A tryptophan on one of the target's strands marks this site, its broad ring keeping company with aliphatic side chains from nearby strands and a helix. The target is the putative 6-phosphogluconate dehydrogenase YqeC from Actinomycetes, possibly just one domain of it.

Target sequence: MHIGLIGLGKMGFNMRERLRKGGIEVTGLDRNPELTDVASVEELIAAVPVPRIVWVMVPSGEITDAVITELGEKLEAGDLVIDGGNSRFTEDQKHGAALAEKGIHFADCGVSGGVWGLQNGYADGWRRRRRYRTRTPCL

Starting minibinder, 76 residues: SNETIYLDLKDPKEIYLEYKKEDIEEILKDPIRPQIFIIVVILFLLIYPDDEDFKSEEDKKIKKEMLELAEKIQNQ

Folding the sequences together gives this model.
């Protein structure tokens, strides 16, 4: 199994280390050349097999908006984007709707107080959500 | 408008055990269940990245089976 991970700050870097230890391949993208595995979204997409899974761990707001917009332009139908940031519910709906127009799946799996939350869209694609939260003591 | 479902740290394994009881071909036809499973596997590895984190050989076997199923899903 091989995923892309955008944003290698403290949390994203730790995620990459843990996932690799767990036995999956991770290609990371960050603006910091000392942290990144690849130099661009294009290189990330080329490295990760289709259907692609791309986990986003960047600050919420404008940065997340820009990353998800670029992913929507460059990913393919059937690919999955996971927003791991602390985006607002209304921002998540907007991102999901824009990606859904291109057949790209979207999930919100944020960390809040050391708890992982999972949202999924079902029924009419992805506007309905069921959130999963796990207690994650160690991130 | 949406409900939040709280999962215990053990829920990724229990979710996999439920999927294991089902026909993989029926799971793969659903537009959402394969994605949920992939996310569950990732969450499981974030919690239990090391085989020494497991208390039993059965849990190590479950981790291996989860990774194998996730790879099959990704290769579809």
């Amino acid at each position: 199994m091989h995923i892309g991970l955008i944003g290698l700050g403290k949390m994203g870097f730790n995620m990459r280390e843990r996932l690799r230890k767990g036995g999956i391949e991770v290609t990371g993208l960050d603006r910091n050349p000392e942290l990144t595995d690849v130099a661009s979204v294009e290189e990330l997409i080329a490295a990760v097999p289709v259907p692609r899974i791309v986990w986003v761990m960047v600050p919420s707001g404008e940065i997340t908006d820009a990353v998800i917009t670029e992913l929507g332009e460059k990913l393919e139908a059937g690919d999955l984007v996971i927003d791991g940031g602390n985006s607002r519910f209304t921002e998540d709906q907007k991102h999901g709707a824009a990606l859904a127009e291109k057949g790209i799946h979207f999930a919100d799996c944020g960390v809040s107080g050391g708890v992982w939350g999972l949202q999924n869209g079902y029924a009419d694609g992805w506007r309905r959500r069921r959130r999963y939260r796990t207690r994650t003591p160690c991130l | 408008s949406n409900e939040t479902i709280y999962l215990d740290l053990k829920d990724p394994k229990e979710i996999y055990l439920e999927y294991k009881k089902e026909d993989i071909e029926e799971i793969l036809k659903d537009p959402i269940r394969p994605q949920i499973f992939i996310i569950v596997v990732i969450l499981f590895l974030l919690i239990y990245p090391d085989d020494e984190d497991f208390k039993s050989e059965e849990d190590k076997k479950i981790k291996k089976e989860m990774l194998e199923l996730a790879e099959k899903i990704q290769n579809q």

All structures were modeled, and every effect on binding is an estimate that no experiment has tested.

The starting binder laid its third helix across the site, with its I42 against that tryptophan, target W55. Each variant made one edit to the parent sequence, meaning the best design so far, and only an improvement was carried forward.

## Variant 1: L45I

Binder L45, in helix 3, rested against target L19, G22 and I24. The binder with L45I was predicted to bind more avidly than the parent sequence, and the edit was kept. Isoleucine met the same residues, but the binder shifted and its L67 reached target I24. Branching closer to the backbone may have seated the helix better.

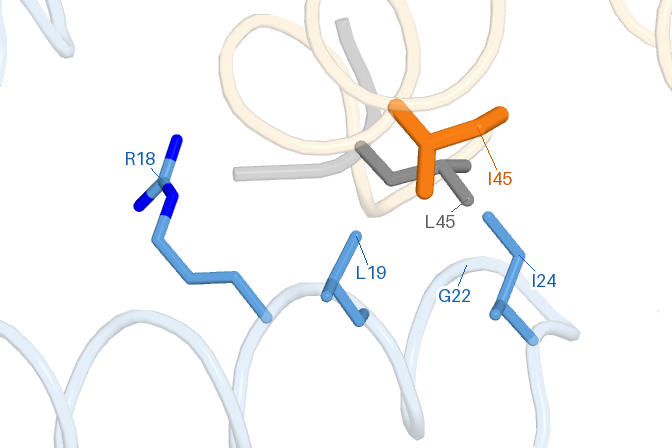
L45I beside target R18, L19, G22 and I24, with the old side chain gray, the new one orange and target residues blue. The close-ups each come from a single predicted structure, whose polar contacts are dashed; the discussion ignores those that don't recur across predictions.

## Variant 2: E3F

Binder E3, in a loop, only grazed target T136 and C138. With E3F installed, the modeled binder was about equivalent to its parent. Phenylalanine found no lasting partner, so its added hydrophobic surface probably went unused.

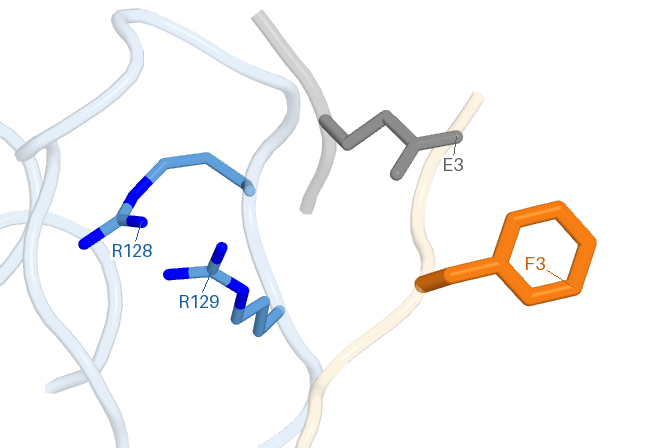
E3F near target R128 and R129, with the old binder laid onto the new pose.

## Variant 3: I38L

Binder I38, in helix 3, lay against target M1 and I53. Computed binding was essentially unaltered by I38L. Leucine kept both partners, while a shift brought binder I42 to target I53 and binder A70 to target M1. This position apparently accepted either aliphatic shape.

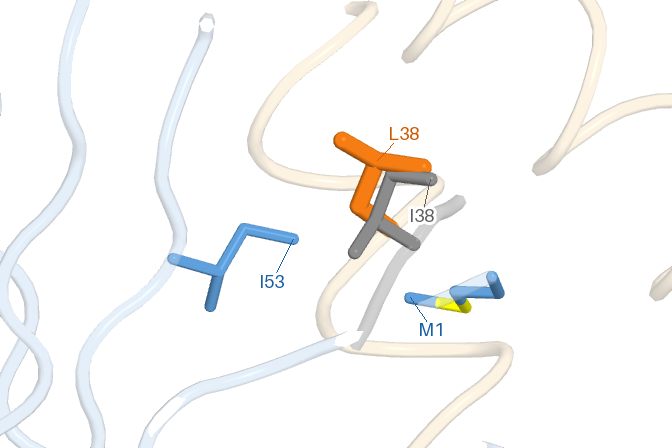
I38L with target M1 and I53.

## Variant 4: I45Y

Binder I45 touched target L19, G22 and I24. Introducing I45Y raised predicted binding, and this variant became the parent sequence. Tyrosine gave up L19 but kept G22 and I24, perhaps because a flat ring lies well over glycine's exposed backbone.

The accompanying shift may also have helped. Binder L43 gained target W55, binder L67 gained target M1, and binder S1 formed a backbone hydrogen bond with target C138. In exchange, binder I38, I42 and P49 lost target M1, I3 and K21, respectively.

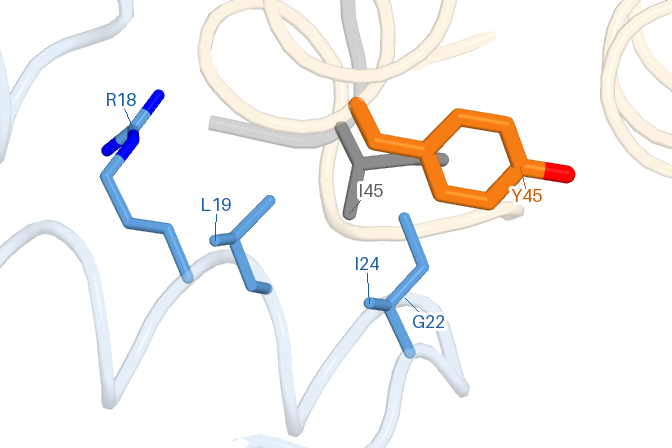
I45Y with target R18, L19, G22 and I24.

## Variant 5: Y6D

Binder Y6, in a loop, had no consistent contact with the target. The binder with Y6D was expected to bind about as avidly as the parent sequence. Aspartate found no partner either, which likely explains why so different a side chain mattered so little.

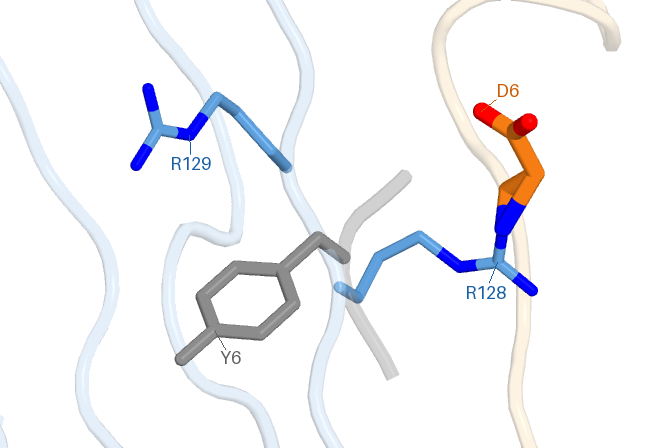
Y6D near target R128 and R129, with the old binder overlaid on the new pose.

## Variant 6: E71F

Binder E71, in helix 4, leaned on target M1 and hydrogen-bonded to its backbone. With E71F installed, the design was modeled as an inferior binder. Phenylalanine lost hold of M1, and binder S1 parted from target C138. Removing a polar group suited to the end of the target chain was the likely cost.

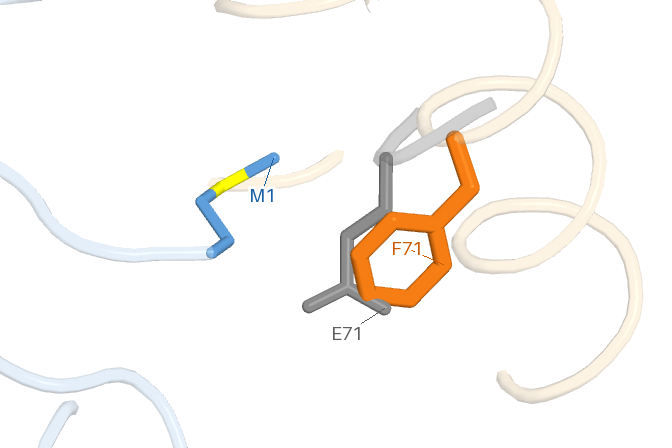
E71F with target M1.

## Variant 7: E71N

E71N replaced the same binder glutamate, the partner of target M1, with a shorter, neutral amide. Computed binding was weaker. Asparagine preserved both the packing and the hydrogen bond, although binder S1 again left target C138. Taken together, the edits here suggest that glutamate's reach or charge mattered, possibly through attraction to the target's amino terminus.

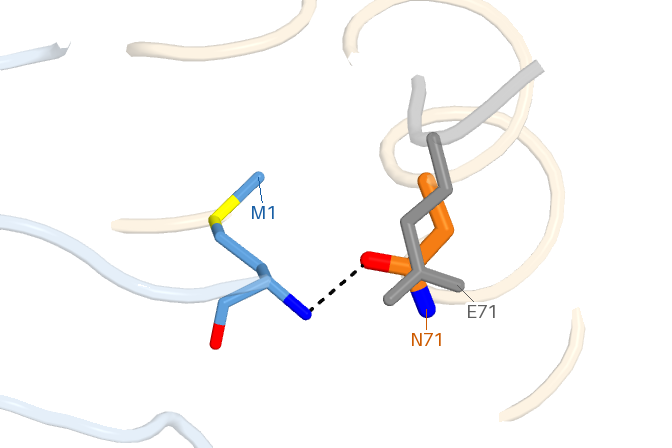
E71N with target M1.

## Variant 8: I42V

Binder I42, in helix 3, nestled among target M1, L19 and W55. Introducing I42V sharply lowered predicted binding. Valine no longer reached M1, and as the binder shifted, its L43 lost target W55 and its S1 lost target C138. A side chain just one carbon smaller probably left this hydrophobic hollow underfilled.

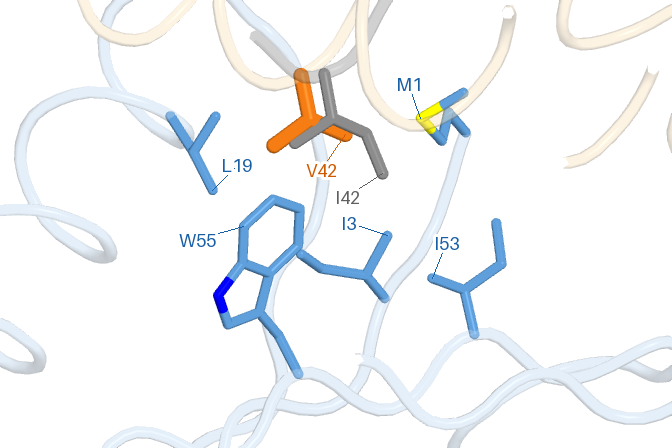
I42V among target M1, I3, L19, I53 and W55.

## Variant 9: Q35S

Binder Q35, in helix 3, stretched along target L80 and H105. The binder with Q35S was predicted to bind less avidly than the parent sequence. Serine retained only L80, presumably being too short to span both. New contacts elsewhere, including a hydrogen bond from binder Q74 to the backbone of target H2, did not compensate.

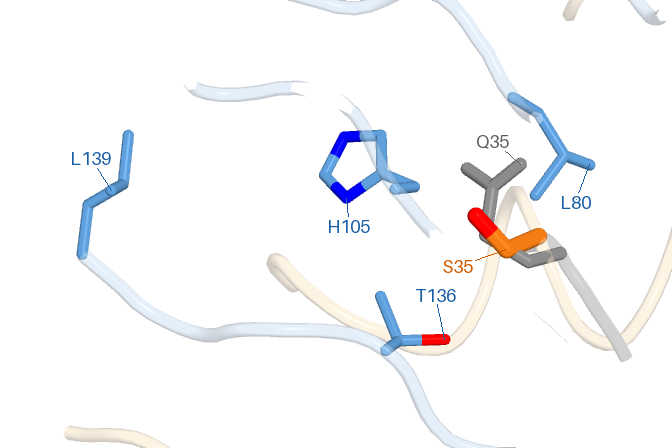
Q35S with target L80, H105, T136 and L139.

## Variant 10: Y45S

Binder Y45 covered target G22 and I24. With Y45S installed, the modeled binder was far inferior. Serine held neither residue, and losses spread to binder L43 against target W55 and binder L67 against target M1. Because serine also carries a hydroxyl, tyrosine's advantage probably came from its ring's size and reach.

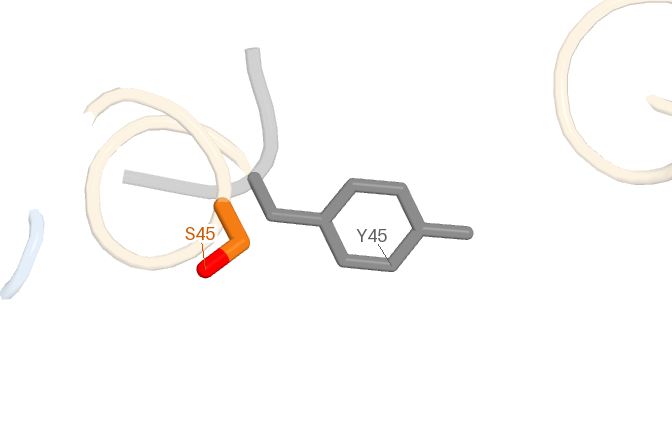
Y45S with the old binder laid onto the new pose and no target residue close enough to draw.

## Variant 11: I47W

Binder I47, at the end of helix 3, hydrogen-bonded through its backbone to target R18. Computed binding was much weaker for I47W. Tryptophan reached target V111 and Y132, but the R18 bond disappeared, as did the backbone bond between binder P49 and target G22. Accommodating the large ring may have pulled this segment out of alignment.

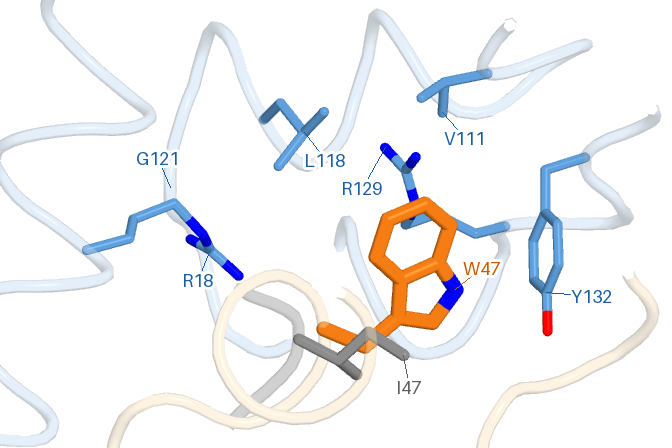
I47W with target residues including R18, V111 and Y132.

## Variant 12: P49Y

Binder P49, in the loop after helix 3, rested on target R18 and shared a backbone hydrogen bond with target G22. Introducing P49Y lowered predicted binding. Tyrosine made only a backbone hydrogen bond to R18, and farther away binder Q35 left target L80 and H105. Proline's rigidity probably helped hold the loop in a useful shape.

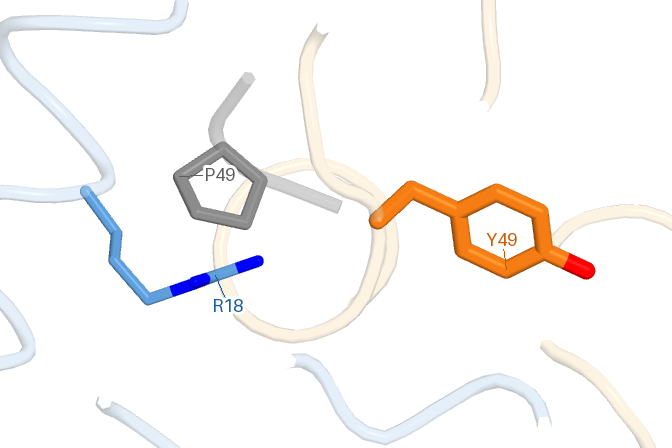
P49Y near target R18, with the old binder overlaid on the new pose.

## Variant 13: L43Q

Binder L43, in helix 3, touched target W55, C109 and W126. The binder with L43Q was expected to bind about as avidly as the parent sequence. Glutamine kept only W126, suggesting that a flexible polar side chain of similar size was tolerable. Binder S1 also lost target C138, so that bond seemed dispensable.

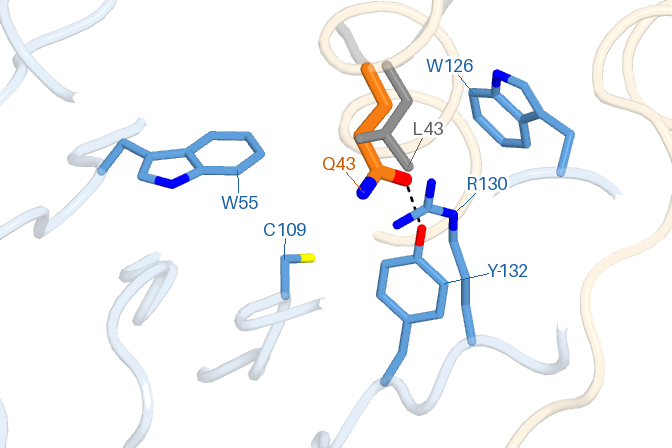
L43Q with target W55, C109, W126, R130 and Y132.

## Variant 14: D50W

Binder D50, in the loop after helix 3, lay against target K21 and formed a salt bridge with it. With D50W installed, the design was predicted to be a far poorer binder. Tryptophan had no stable contact, and the binder adopted a different pose. Losing the charge pair, adding bulk, or both could have dislodged it.

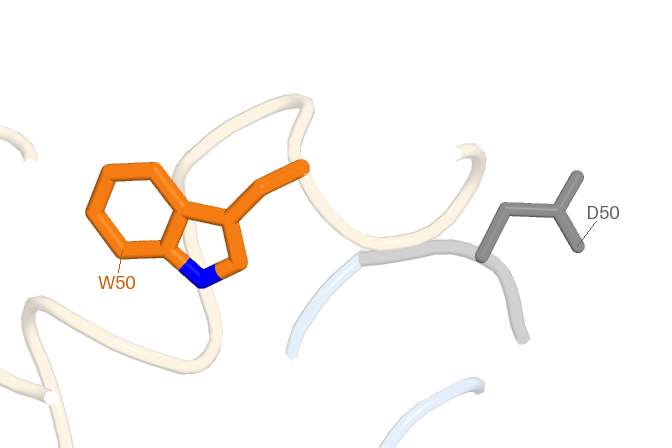
D50W with the old binder laid onto the new pose and no target residue near enough to show.

## Variant 15: P31S

Binder P31, in the loop leading into helix 3, merely brushed target H105. Computed binding fell steeply with P31S. Serine made no lasting contact, and the binder sat differently on the target. So faint a contact does not explain the loss; proline may instead have shaped the entry to the helix.

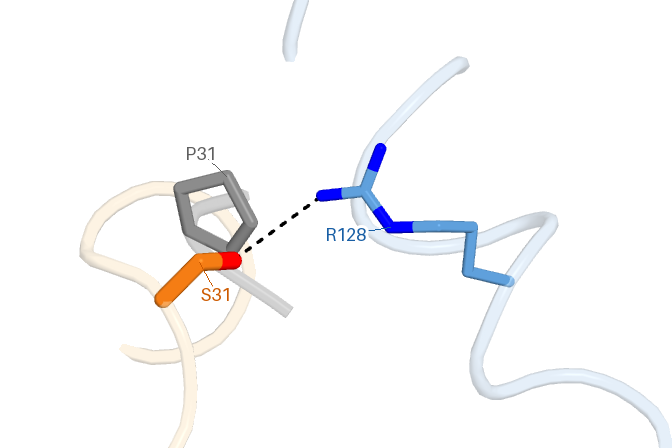
P31S near target R128, with the old binder overlaid on the new pose.

## Variant 16: I39K

Binder I39, in helix 3, pressed against target I82. Introducing I39K greatly lowered predicted binding. The binder took up another pose, with lysine against target I53. Burying a charge on these nonpolar strands would be costly, which likely disfavored the original arrangement.

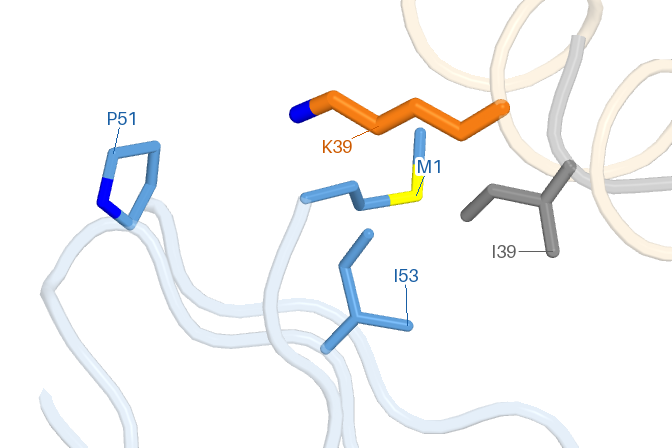
I39K near target M1, P51 and I53, with the old binder laid onto the new pose.

## Variant 17: L7A

Binder L7, in a loop, had no regular target partner in the parent sequence. The binder with L7A was modeled to bind about as avidly as its parent. Alanine skimmed target Y132, and a shift brought binder I32 and Q35 to target Y122 and binder L43 to target W116. The leucine apparently contributed little.

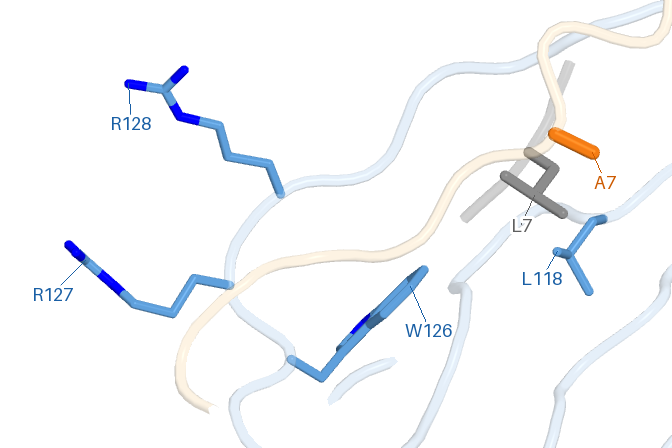
L7A with target L118, W126, R127 and R128.

## Variant 18: L9M

Binder L9, also in a loop, sat against target W126. With L9M installed, the predicted binder was inferior. Methionine left W126 for glancing contacts with target R127, R130 and Y132. Compact, branched leucine probably fitted the ring better than a longer, more flexible chain.

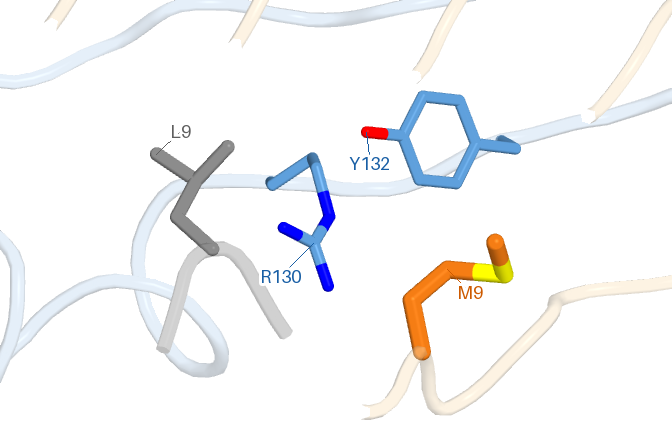
L9M near target R130 and Y132, with the old binder overlaid on the new pose.

## Variant 19: L43F

L43F placed a ring where the binder's leucine had met target W55, C109 and W126. Computed binding weakened. Phenylalanine touched target W55 and V111, while binder Q35 lost target L80 and binder P49 lost its bond to target G22. Since glutamine had shed contacts here without penalty, rigid bulk displacing the helix was the likelier cause.

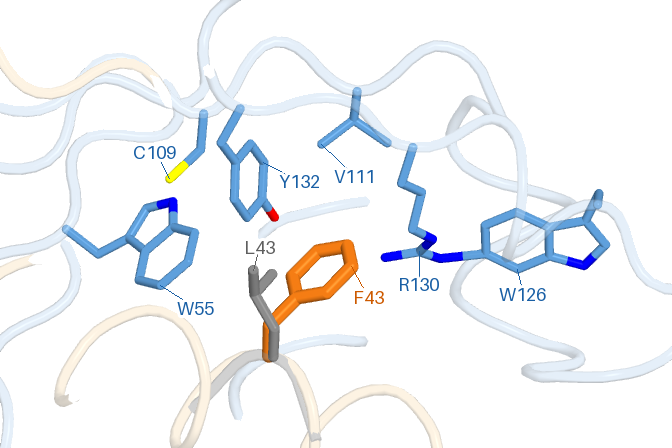
L43F with target residues including W55, C109, V111 and W126.

## What this target wants from a binder

The best design was variant 4, predicted to bind far better than the start. Its only net edit was L45Y, reached through L45I and then I45Y.

Final sequence: SNETIYLDLKDPKEIYLEYKKEDIEEILKDPIRPQIFIIVVILFYLIYPDDEDFKSEEDKKIKKEMLELAEKIQNQ

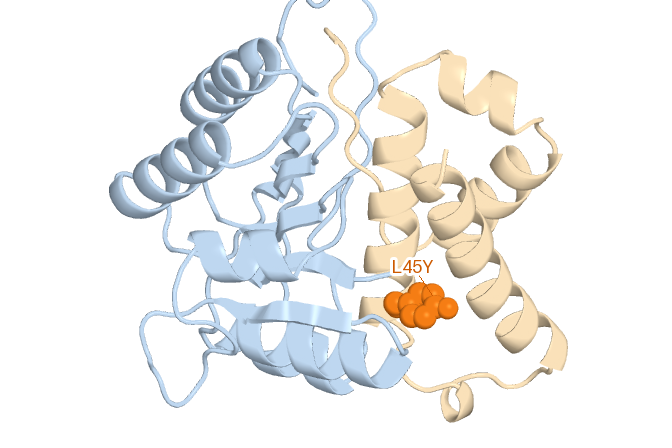
The final complex, with the target pale blue, the binder pale orange and the changed side chain, binder Y45, as orange spheres.

The predictions favored a hydrophobic face on binder helix 3: isoleucine at 42 against target M1, L19 and W55, a nonpolar residue at 39 against target I82, and isoleucine or leucine at 38 against target I53. At binder position 45, tyrosine over target G22 and I24 did best among the residues tried. Binder L46 also met target M15 and L19, but was never varied.

Around that face, the models preferred binder Q35 along target L80 and H105, binder L9 on target W126, and the binder's acidic D50 and E71 at target K21 and M1, respectively. They also favored keeping binder P31 and P49, along with the backbone hydrogen bonds to target R18 and G22.

On the binder, the predictions argued against shrinking positions 35, 42 or 45, placing lysine at 39, or adding aromatic bulk at 43, 47, 49, 50 or 71. Glutamine at 43 and the edits at loop positions 3, 6 and 7 were tolerated, but brought no predicted gain.